A proline on a surface loop is the landmark of this site on a bacterial HIT domain-containing protein. The binder is a nanobody, and both chains are numbered sequentially, without an antibody numbering scheme. Every structure and outcome here is a computed prediction, untested by experiment.

Target sequence: MLTNRQSSTAHNAEKGGLFIMKKDDCIFCKLANGDIPTNALYEDDIVKVIFDLGPATRGHVLVVPKEHFDNIFSMDEKTAGHVFAVASKIAKFLNDELGCDGMNLLQNNGEIAGQTVFHFHMHIIPRYKGDSVSLKWQEGKLDEKLAHDLIEKLASQQ

Starting nanobody: QVQLQESGGGLVQAGGSLRLSCAASGTISSNNVMGWYRQAPGKEREFVATILIDGVTGYADSVKGRFTISRDNAKNTVYLQMNSLKPEDTAVYYCAVIELSAPGSWRATYYWGQGTQVTVSS

Predicted structure:
């Protein structure tokens, strides 16, 4: 167990039966936990919702857990569920208040997927006709053998 | 290019008060955070309090309710009012300007003052 306030390595404190890890050199750890203040749209014991300082669109926010996870692969299911529940609530609020034409919830894991800050964060991006956001791909064909193999493999682990 | 000048440190008895000031000069981005950090002998520098340009604050748990941070944006000056001082508050207090940069890789750049000694006698 690492202490929460130490050098550049991961540090943590146990709270209410949950393990909370922070990193001293992570700016999102500092923002989520209040070491660097920011205007928060929402905050609870687990997450802080902050405004993106380089927004893709008007109203772009980030759901940032207070515990440090590099990405979704190191995150426990309870925290992941809470992040999505907050994201759902905030997305509904923003949709009503901003009158946007749509909305993306986007969470990137790894550099190839577009992750640039290696502290898990979920984007909530209001969409407007004519905005500059592009999330398109070229459609491929379903690999039926792979799909069958994955279904079988996952079932065998349960 | 950012220069920070702290003042207001000194010796005070436990239970007393001090007010620290720090004036920043030079080119400061509009995204700056100003704040106070401290370093006791044999310990690492630790966060005390920070304040955004619009007045949003953050405090370390050990100082909440006793310390108040404020800023005068016209003078680029940050203040730390320290009340109910305890011997464990004894440290060199450093003024900081923190510039946040986005988009892309979100970075914090720290500019530090020279520090001012605060000593709280029991």
């Amino acid at each position: 167990m690492l202490t929460n306030r130490q050098s550049s390595t991961a540090h943590n404190a146990e709270k209410g039966g949950l393990f909370i890890m922070k990193k001293d050199d992570c700016i999102f750890c500092k923002l989520a936990n209040g070491d660097i203040p920011t205007n928060a749209l929402y905050e609870d014991d687990i997450v802080k919702v902050i405004f993106d300082l380089g927004p893709a669109t008007r109203g772009h926010v980030l759901v940032v857990p207070k515990e440090h996870f590099d990405n979704i692969f190191s995150m426990d299911e309870k925290t992941a569920g809470h992040v999505f529940a907050v994201a759902s609530k905030i997305a509904k609020f923003l949709n009503d208040e901003l009158g946007c034409d749509g909305m993306n919830l986007l969470q990137n894991n790894g550099e190839i997927a577009g992750q640039t800050v290696f502290h898990f964060h979920m984007h909530i991006i209001p969409r407007y006709k004519g905005d500059s956001v592009s999330l398109k791909w070229q459609e491929g064909k379903l690999d039926e053998k792979l799909a069958h193999d994955l279904i079988e493999k996952l079932a065998s682990q349960q | 290019q950012v220069q920070l000048q702290e003042s207001g440190g000194g010796l005070v008895q436990a239970g007393g008060s001090l007010r620290l000031s720090c004036a920043a000069s030079g080119t400061i981005s509009s995204n700056n955070v100003m704040g106070w950090y401290r370093q006791a002998p044999g310990k690492e520098r630790e966060f005390v309090a920070t304040i955004l340009i619009d007045g949003v604050t953050g405090y370390a748990d050990s100082v909440k309710g006793r310390f108040t941070i404020s800023r005068d944006n016209a003078k680029n000056t940050v203040y730390l009012q320290m009340n109910s001082l305890k011997p464990e508050d004894t440290a060199v207090y450093y003024c900081a300007v923190i510039e946040l940069s986005a988009p892309g890789s979100w970075r914090a750049t720290y500019y530090w003052g020279q520090g001012t000694q605060v000593t709280v006698s029991s």

That proline, target Pro37, meets the nanobody's CDR1 and CDR2 loops, while CDR3 lies against a largely hydrophobic patch. Each round mutates the working design, the best nanobody so far.

## Round 1: Ala102 and Tyr110

Problem. In CDR3, Ala102 rests on target Leu53 and Tyr110 hydrogen-bonds to target Lys30. What happens with glycine in place of Ala102 and threonine in place of Tyr110?

Solution. Predicted binding is about the same, and neither mutation is kept. Both contacts disappear, but the nanobody shifts and its Arg45 forms a salt bridge with target Asp24, which may help compensate.

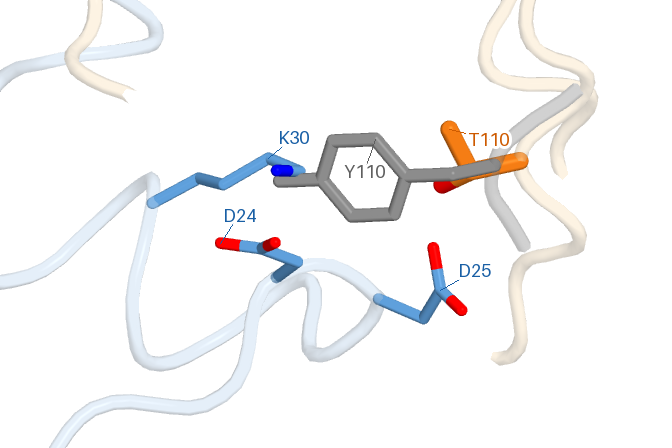
Threonine (orange) in place of Tyr110 (gray, overlaid on the new pose), with target Asp24, Asp25 and Lys30 (blue). Dashes in these pictures mark polar contacts in a single prediction; a bond that most other predictions lack is treated as absent in the text.

## Round 2: Thr50

Problem. Thr50 in CDR2 hydrogen-bonds to the target's Asp35 backbone and lies against Pro37. How does isoleucine in place of Thr50 fare?

Solution. Predicted binding is much weaker, and the nanobody cannot be placed reliably. Isoleucine adds bulk and lacks the hydroxyl, and both differences probably matter.

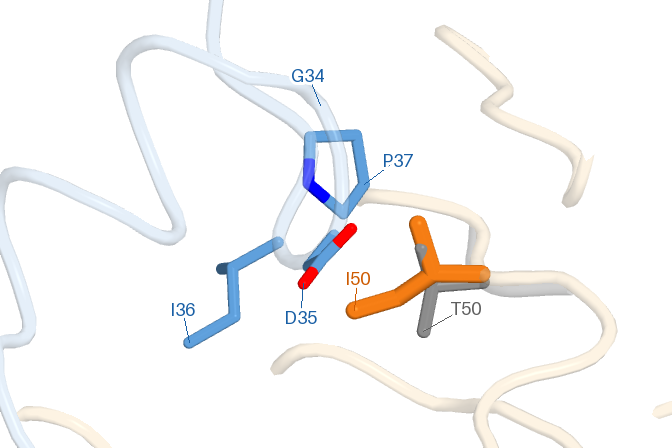
Isoleucine in place of Thr50, overlaid on the earlier pose, with target Gly34 through Pro37.

## Round 3: Val33 and Thr50

Problem. Val33 in CDR1 shares target Pro37 with Thr50. What about alanine in place of Val33 and valine in place of Thr50?

Solution. Predicted affinity decreases, and the pose is uncertain. Valine mimics threonine's shape without its hydrogen bond, while alanine offers less packing surface, so either could be responsible.

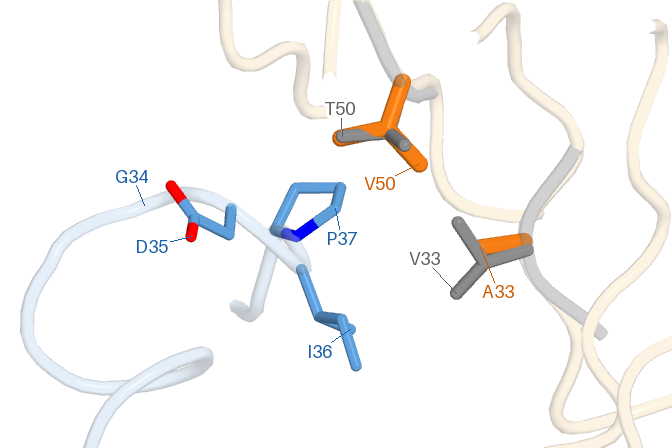
Alanine in place of Val33 and valine in place of Thr50, overlaid on the earlier pose, with target Gly34 through Pro37.

## Round 4: Val33

Problem. Val33 touches the ring of target Pro37. What does aspartate in place of Val33 do?

Solution. The predicted effect is strongly negative, with no dependable pose. Burying a charge against a nonpolar ring is probably costly.

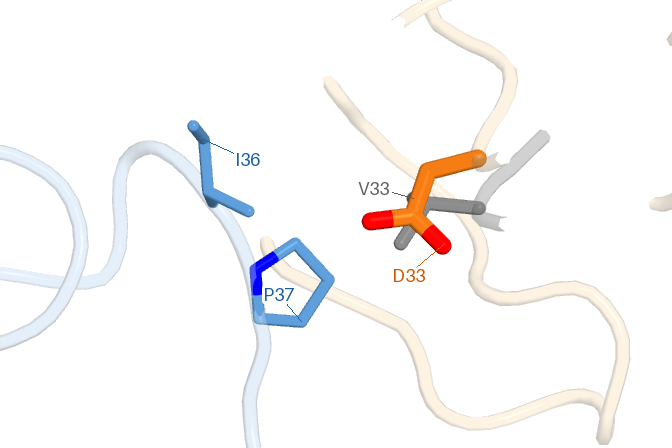
Aspartate in place of Val33, with target Ile36 and Pro37.

## Round 5: Val33 and Ser105

Problem. Val33 contacts target Pro37, while Ser105 in CDR3 grazes target Thr116 and Val117. What follows from leucine in place of Val33 and histidine in place of Ser105?

Solution. The pair is predicted to weaken binding greatly, leaving the pose unresolved. Either larger side chain might crowd the interface.

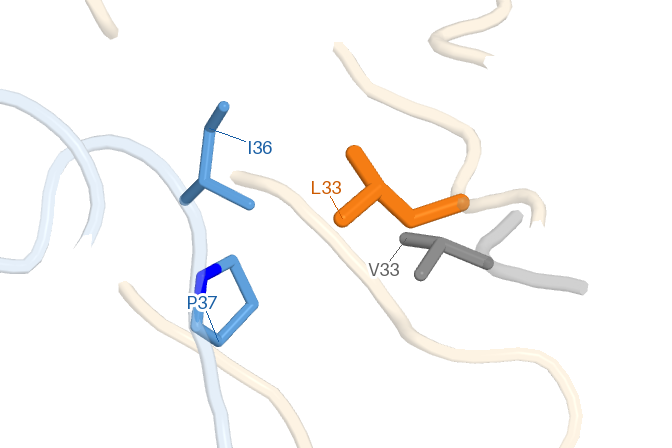
Leucine in place of Val33, with target Ile36 and Pro37.

## Round 6: Thr50

Problem. Thr50 engages the target's Asp35 backbone and Pro37 ring. How does leucine in place of Thr50 compare?

Solution. It is far inferior by the score, and its contacts cannot be trusted. Like isoleucine, leucine has no hydroxyl to offer the target backbone, a likely reason.

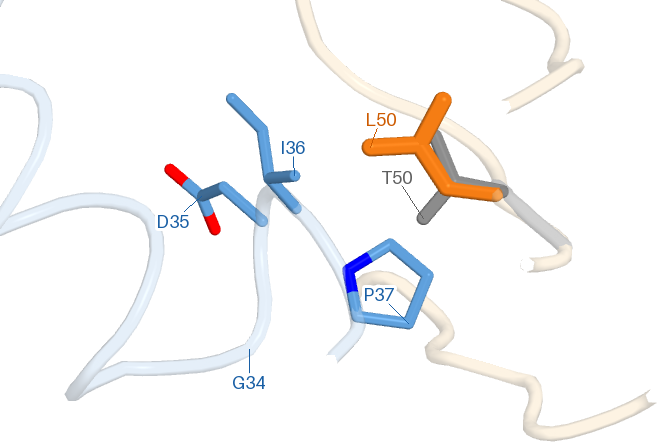
Leucine in place of Thr50, overlaid on the earlier pose, with target Gly34 through Pro37.

## Round 7: Val56

Problem. Val56 in CDR2 brushes target Pro37, Thr38 and Asn39. What comes of serine in place of Val56?

Solution. Predicted affinity is essentially unchanged, so the starting nanobody remains the working design. The pose shifts, trading some contacts for others, and serine only skims Pro37. Valine seems dispensable here.

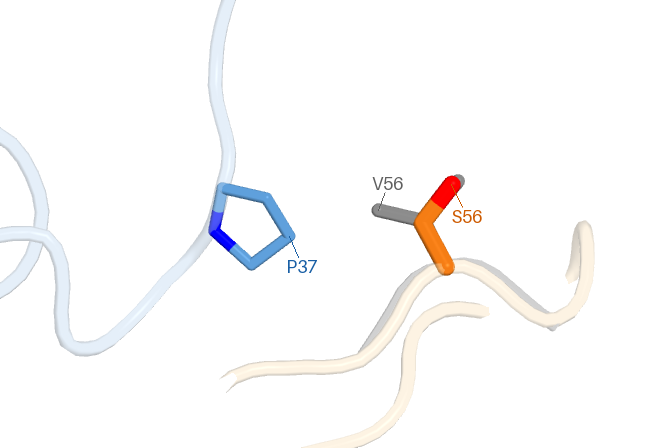
Serine in place of Val56, with the old binder overlaid on the new pose beside target Pro37.

## Round 8: Leu52 and Ile98

Problem. Leu52 in CDR2 covers target Pro37 and Thr38, and Ile98 in CDR3 meets target Ile36. What happens with aspartate in place of Leu52 and leucine in place of Ile98?

Solution. Predicted affinity decreases sharply, and no clear pose emerges. The cause could be charge beside the proline, altered branching against Ile36, or both.

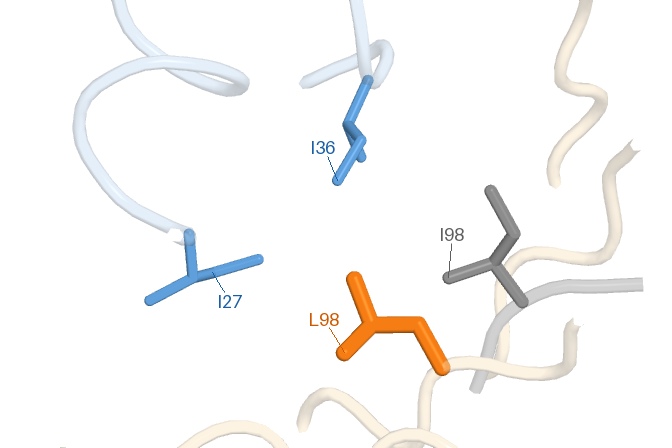
Leucine in place of Ile98, with target Ile27 and Ile36.

## Round 9: Thr50 and Leu52

Problem. Between them, Thr50 and Leu52 contact target Asp35, Pro37 and Thr38. What about arginine in place of Thr50 and glutamine in place of Leu52?

Solution. Predicted binding is far weaker, with the placement in doubt. Arginine plausibly overfills threonine's space, though glutamine may contribute.

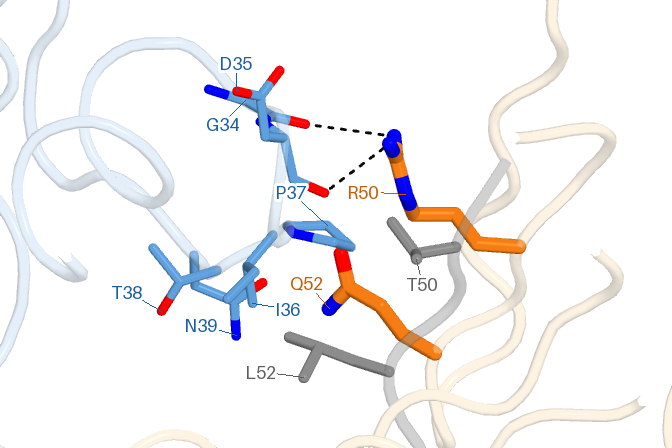
Arginine in place of Thr50 and glutamine in place of Leu52, with target Gly34 through Asn39.

## Round 10: Thr57

Problem. Thr57 in CDR2 makes only glancing contact with target Pro37. What does isoleucine in place of Thr57 do?

Solution. Predicted binding is much stronger, and the mutation joins the working design. Isoleucine also scarcely reaches Pro37, so the contacts do not explain the gain.

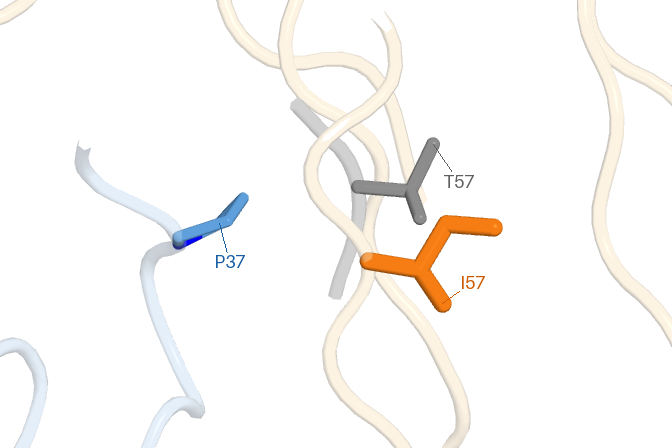
Isoleucine in place of Thr57, with target Pro37.

## Round 11: Ala102

Problem. Ala102 sits against target Leu53. With Ile57 now present, how does valine in place of Ala102 fare?

Solution. The predicted effect is neutral, and alanine stays. Valine meets the same leucine, so its extra carbons apparently add little.

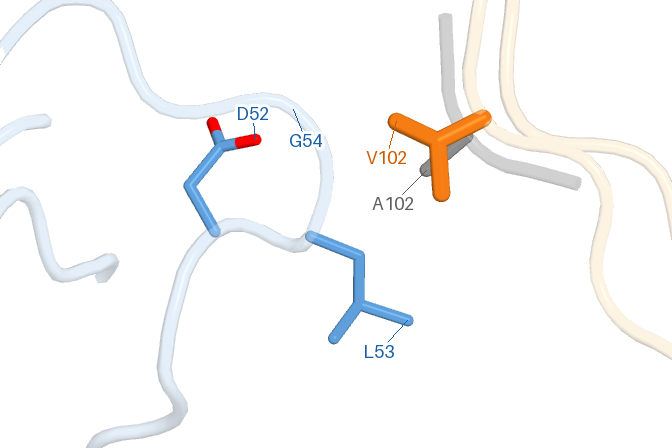
Valine in place of Ala102, with target Asp52, Leu53 and Gly54.

## Round 12: Val56

Problem. In the working design, Val56 now rests on target Pro37. What follows from isoleucine in place of Val56?

Solution. The mutation is predicted to weaken binding. Isoleucine keeps Pro37 and also reaches target Asn39, so the contacts offer no obvious cause.

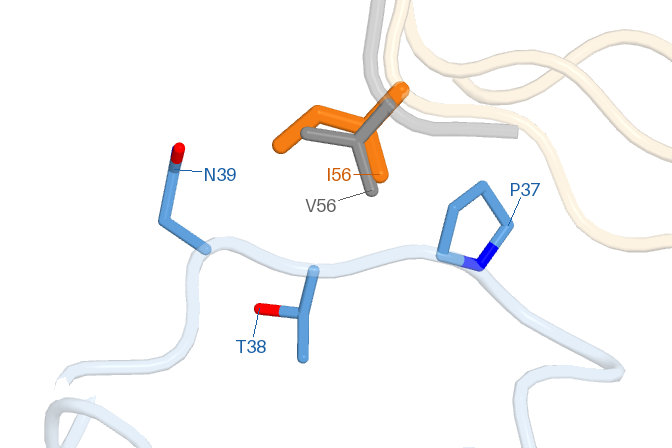
Isoleucine in place of Val56, with target Pro37, Thr38 and Asn39.

## Round 13: Gly58 and Thr109

Problem. Gly58 in CDR2 lightly touches target Gly34 and Pro37, while Thr109 in CDR3 has no consistent target partner. What happens with aspartate in place of Gly58 and asparagine in place of Thr109?

Solution. Predicted affinity decreases steeply. Neither new residue holds a target contact, and the nanobody shifts, costing Phe47 its packing and Thr50 its hydrogen bond with target Asp35. Position 58 may lack room for aspartate, but that mutation is not tested alone.

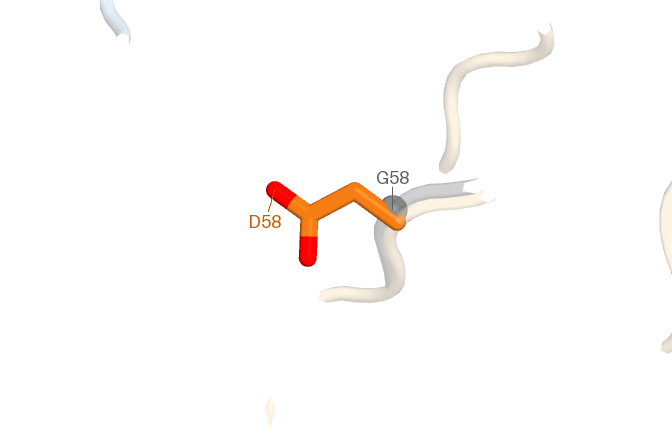
Aspartate in place of Gly58, with the old binder overlaid on the new pose and no target residue near enough to draw.

## Round 14: Val33 and Ile51

Problem. Val33 leans on target Pro37, which Ile51 in CDR2 only grazes. What does glycine in place of both Val33 and Ile51 do?

Solution. The variant is far inferior by the score, with no reliable pose. Removing both side chains may sacrifice packing and loosen the nanobody's own fold.

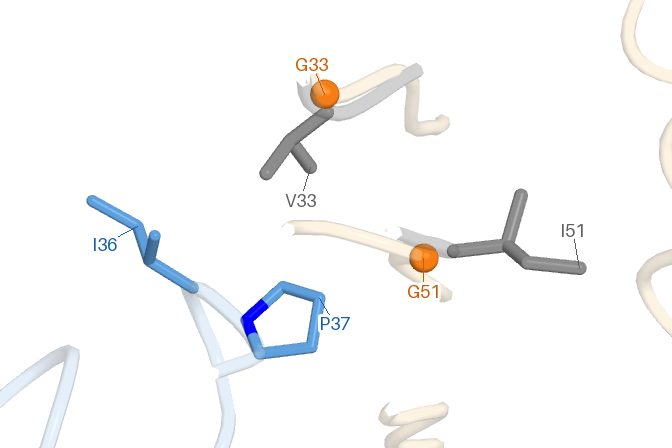
Glycines in place of Val33 and Ile51, overlaid on the earlier pose, with target Ile36 and Pro37.

## Round 15: Leu52 and Pro103

Problem. Leu52 lies over target Pro37 and Thr38, while Pro103 in CDR3 makes no lasting target contact. What about asparagine in place of Leu52 and arginine in place of Pro103?

Solution. Predicted affinity increases, and both mutations enter the working design. Asn52 keeps the Pro37 contact and hydrogen-bonds to target Asn39. Arg103 finds no regular partner, and binder Gly104 loses its backbone hydrogen bond to target Thr116. The new amide bond to Asn39 may explain the gain, though neither mutation is isolated.

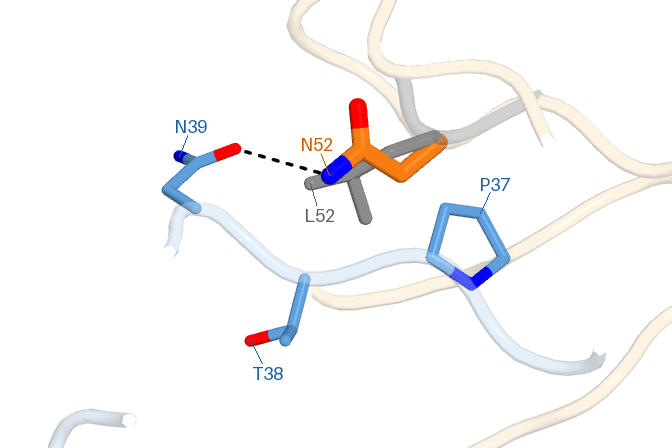
Asparagine in place of Leu52, with target Pro37, Thr38 and Asn39.

## Round 16: Ser105 and Trp106

Problem. Ser105 now hydrogen-bonds to the backbone of target Thr116, and its neighbor Trp106 nestles among target Ile27, Phe28, Leu31, Asp52, Leu53, Leu62 and Val117. What comes of leucine in place of Ser105 and valine in place of Trp106?

Solution. The predicted effect is heavily negative. Leu105 loses hold of the target, and Val106 reaches only Ile27 and Phe28. An underfilled pocket and the missing hydrogen bond are both plausible causes.

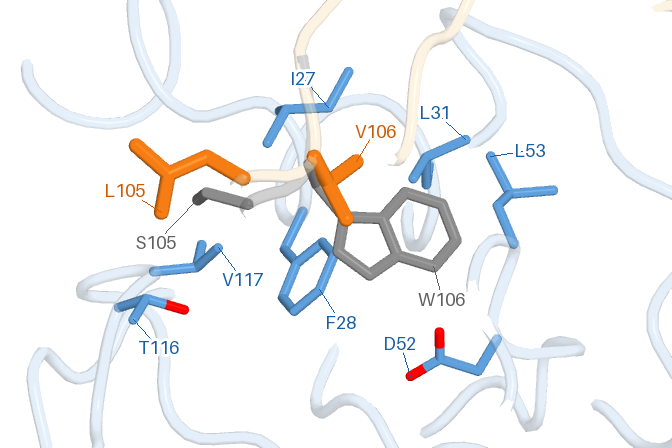
Leucine in place of Ser105 and valine in place of Trp106, with target residues including Ile27, Phe28, Leu53 and Thr116.

## Round 17: Val56

Problem. Val56 still contacts target Pro37. How does phenylalanine in place of Val56 compare?

Solution. Predicted binding is weaker. The ring lies against target Asn39 instead of Pro37, and its rigid shape may suit this spot poorly.

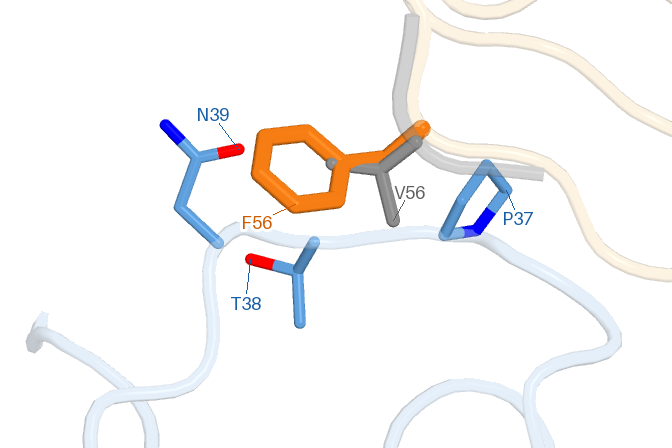
Phenylalanine in place of Val56, with target Pro37, Thr38 and Asn39.

## Round 18: Val56

Problem. Starting from the same contact with target Pro37, what does leucine in place of Val56 do?

Solution. Predicted binding holds about level, and valine stays. Leucine moves onto target Thr38 and Asn39, while binder Asn52 and Asp54 lose their hydrogen bonds to Asn39. New packing may offset those losses, but neither size nor contact with Pro37 explains all the results at position 56.

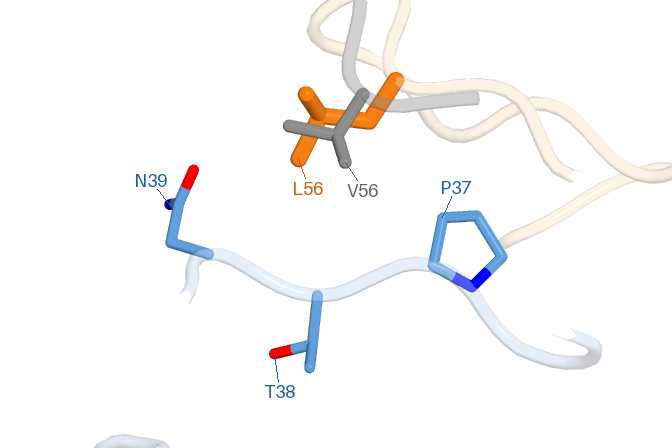
Leucine in place of Val56, with target Pro37, Thr38 and Asn39.

## What the predictions favor

The best design comes from round 15, with isoleucine in place of Thr57, asparagine in place of Leu52 and arginine in place of Pro103. Its predicted binding is much stronger than the starting nanobody's, and its interface is modelled with confidence.

Final nanobody: QVQLQESGGGLVQAGGSLRLSCAASGTISSNNVMGWYRQAPGKEREFVATINIDGVIGYADSVKGRFTISRDNAKNTVYLQMNSLKPEDTAVYYCAVIELSARGSWRATYYWGQGTQVTVSS

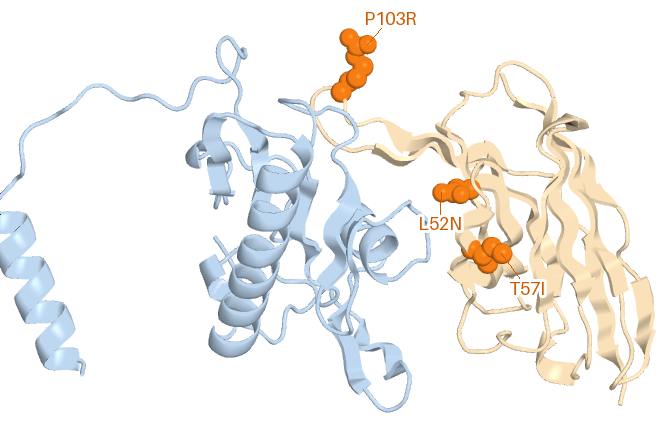
The final complex, with the target pale blue, the nanobody pale orange and the mutated side chains as orange spheres.

The predictions favor a close fit around target Pro37. On the binder, that means a compact nonpolar valine at 33, a threonine at 50 that hydrogen-bonds to the target's Asp35 backbone, and isoleucine at 57, whose benefit remains unexplained. Asn52, favored together with Arg103, joins Asp54 in offering polar groups to target Asn39.

In CDR3, the favored design fills the hydrophobic pocket with the large aromatic Trp106, keeps the small polar Ser105 beside it, and covers target Ile36 and Leu53 with the aliphatic Ile98 and Leu100. Binder position 102 has some latitude, and 56 tolerates serine or leucine.

The predictions disfavor larger hydrophobic residues at binder position 50, aspartate at 33, and isoleucine or phenylalanine at 56. On the evidence of paired mutations only, they also argue against aspartate at 52 or 58, glycines at 33 and 51, and shrinking Trp106.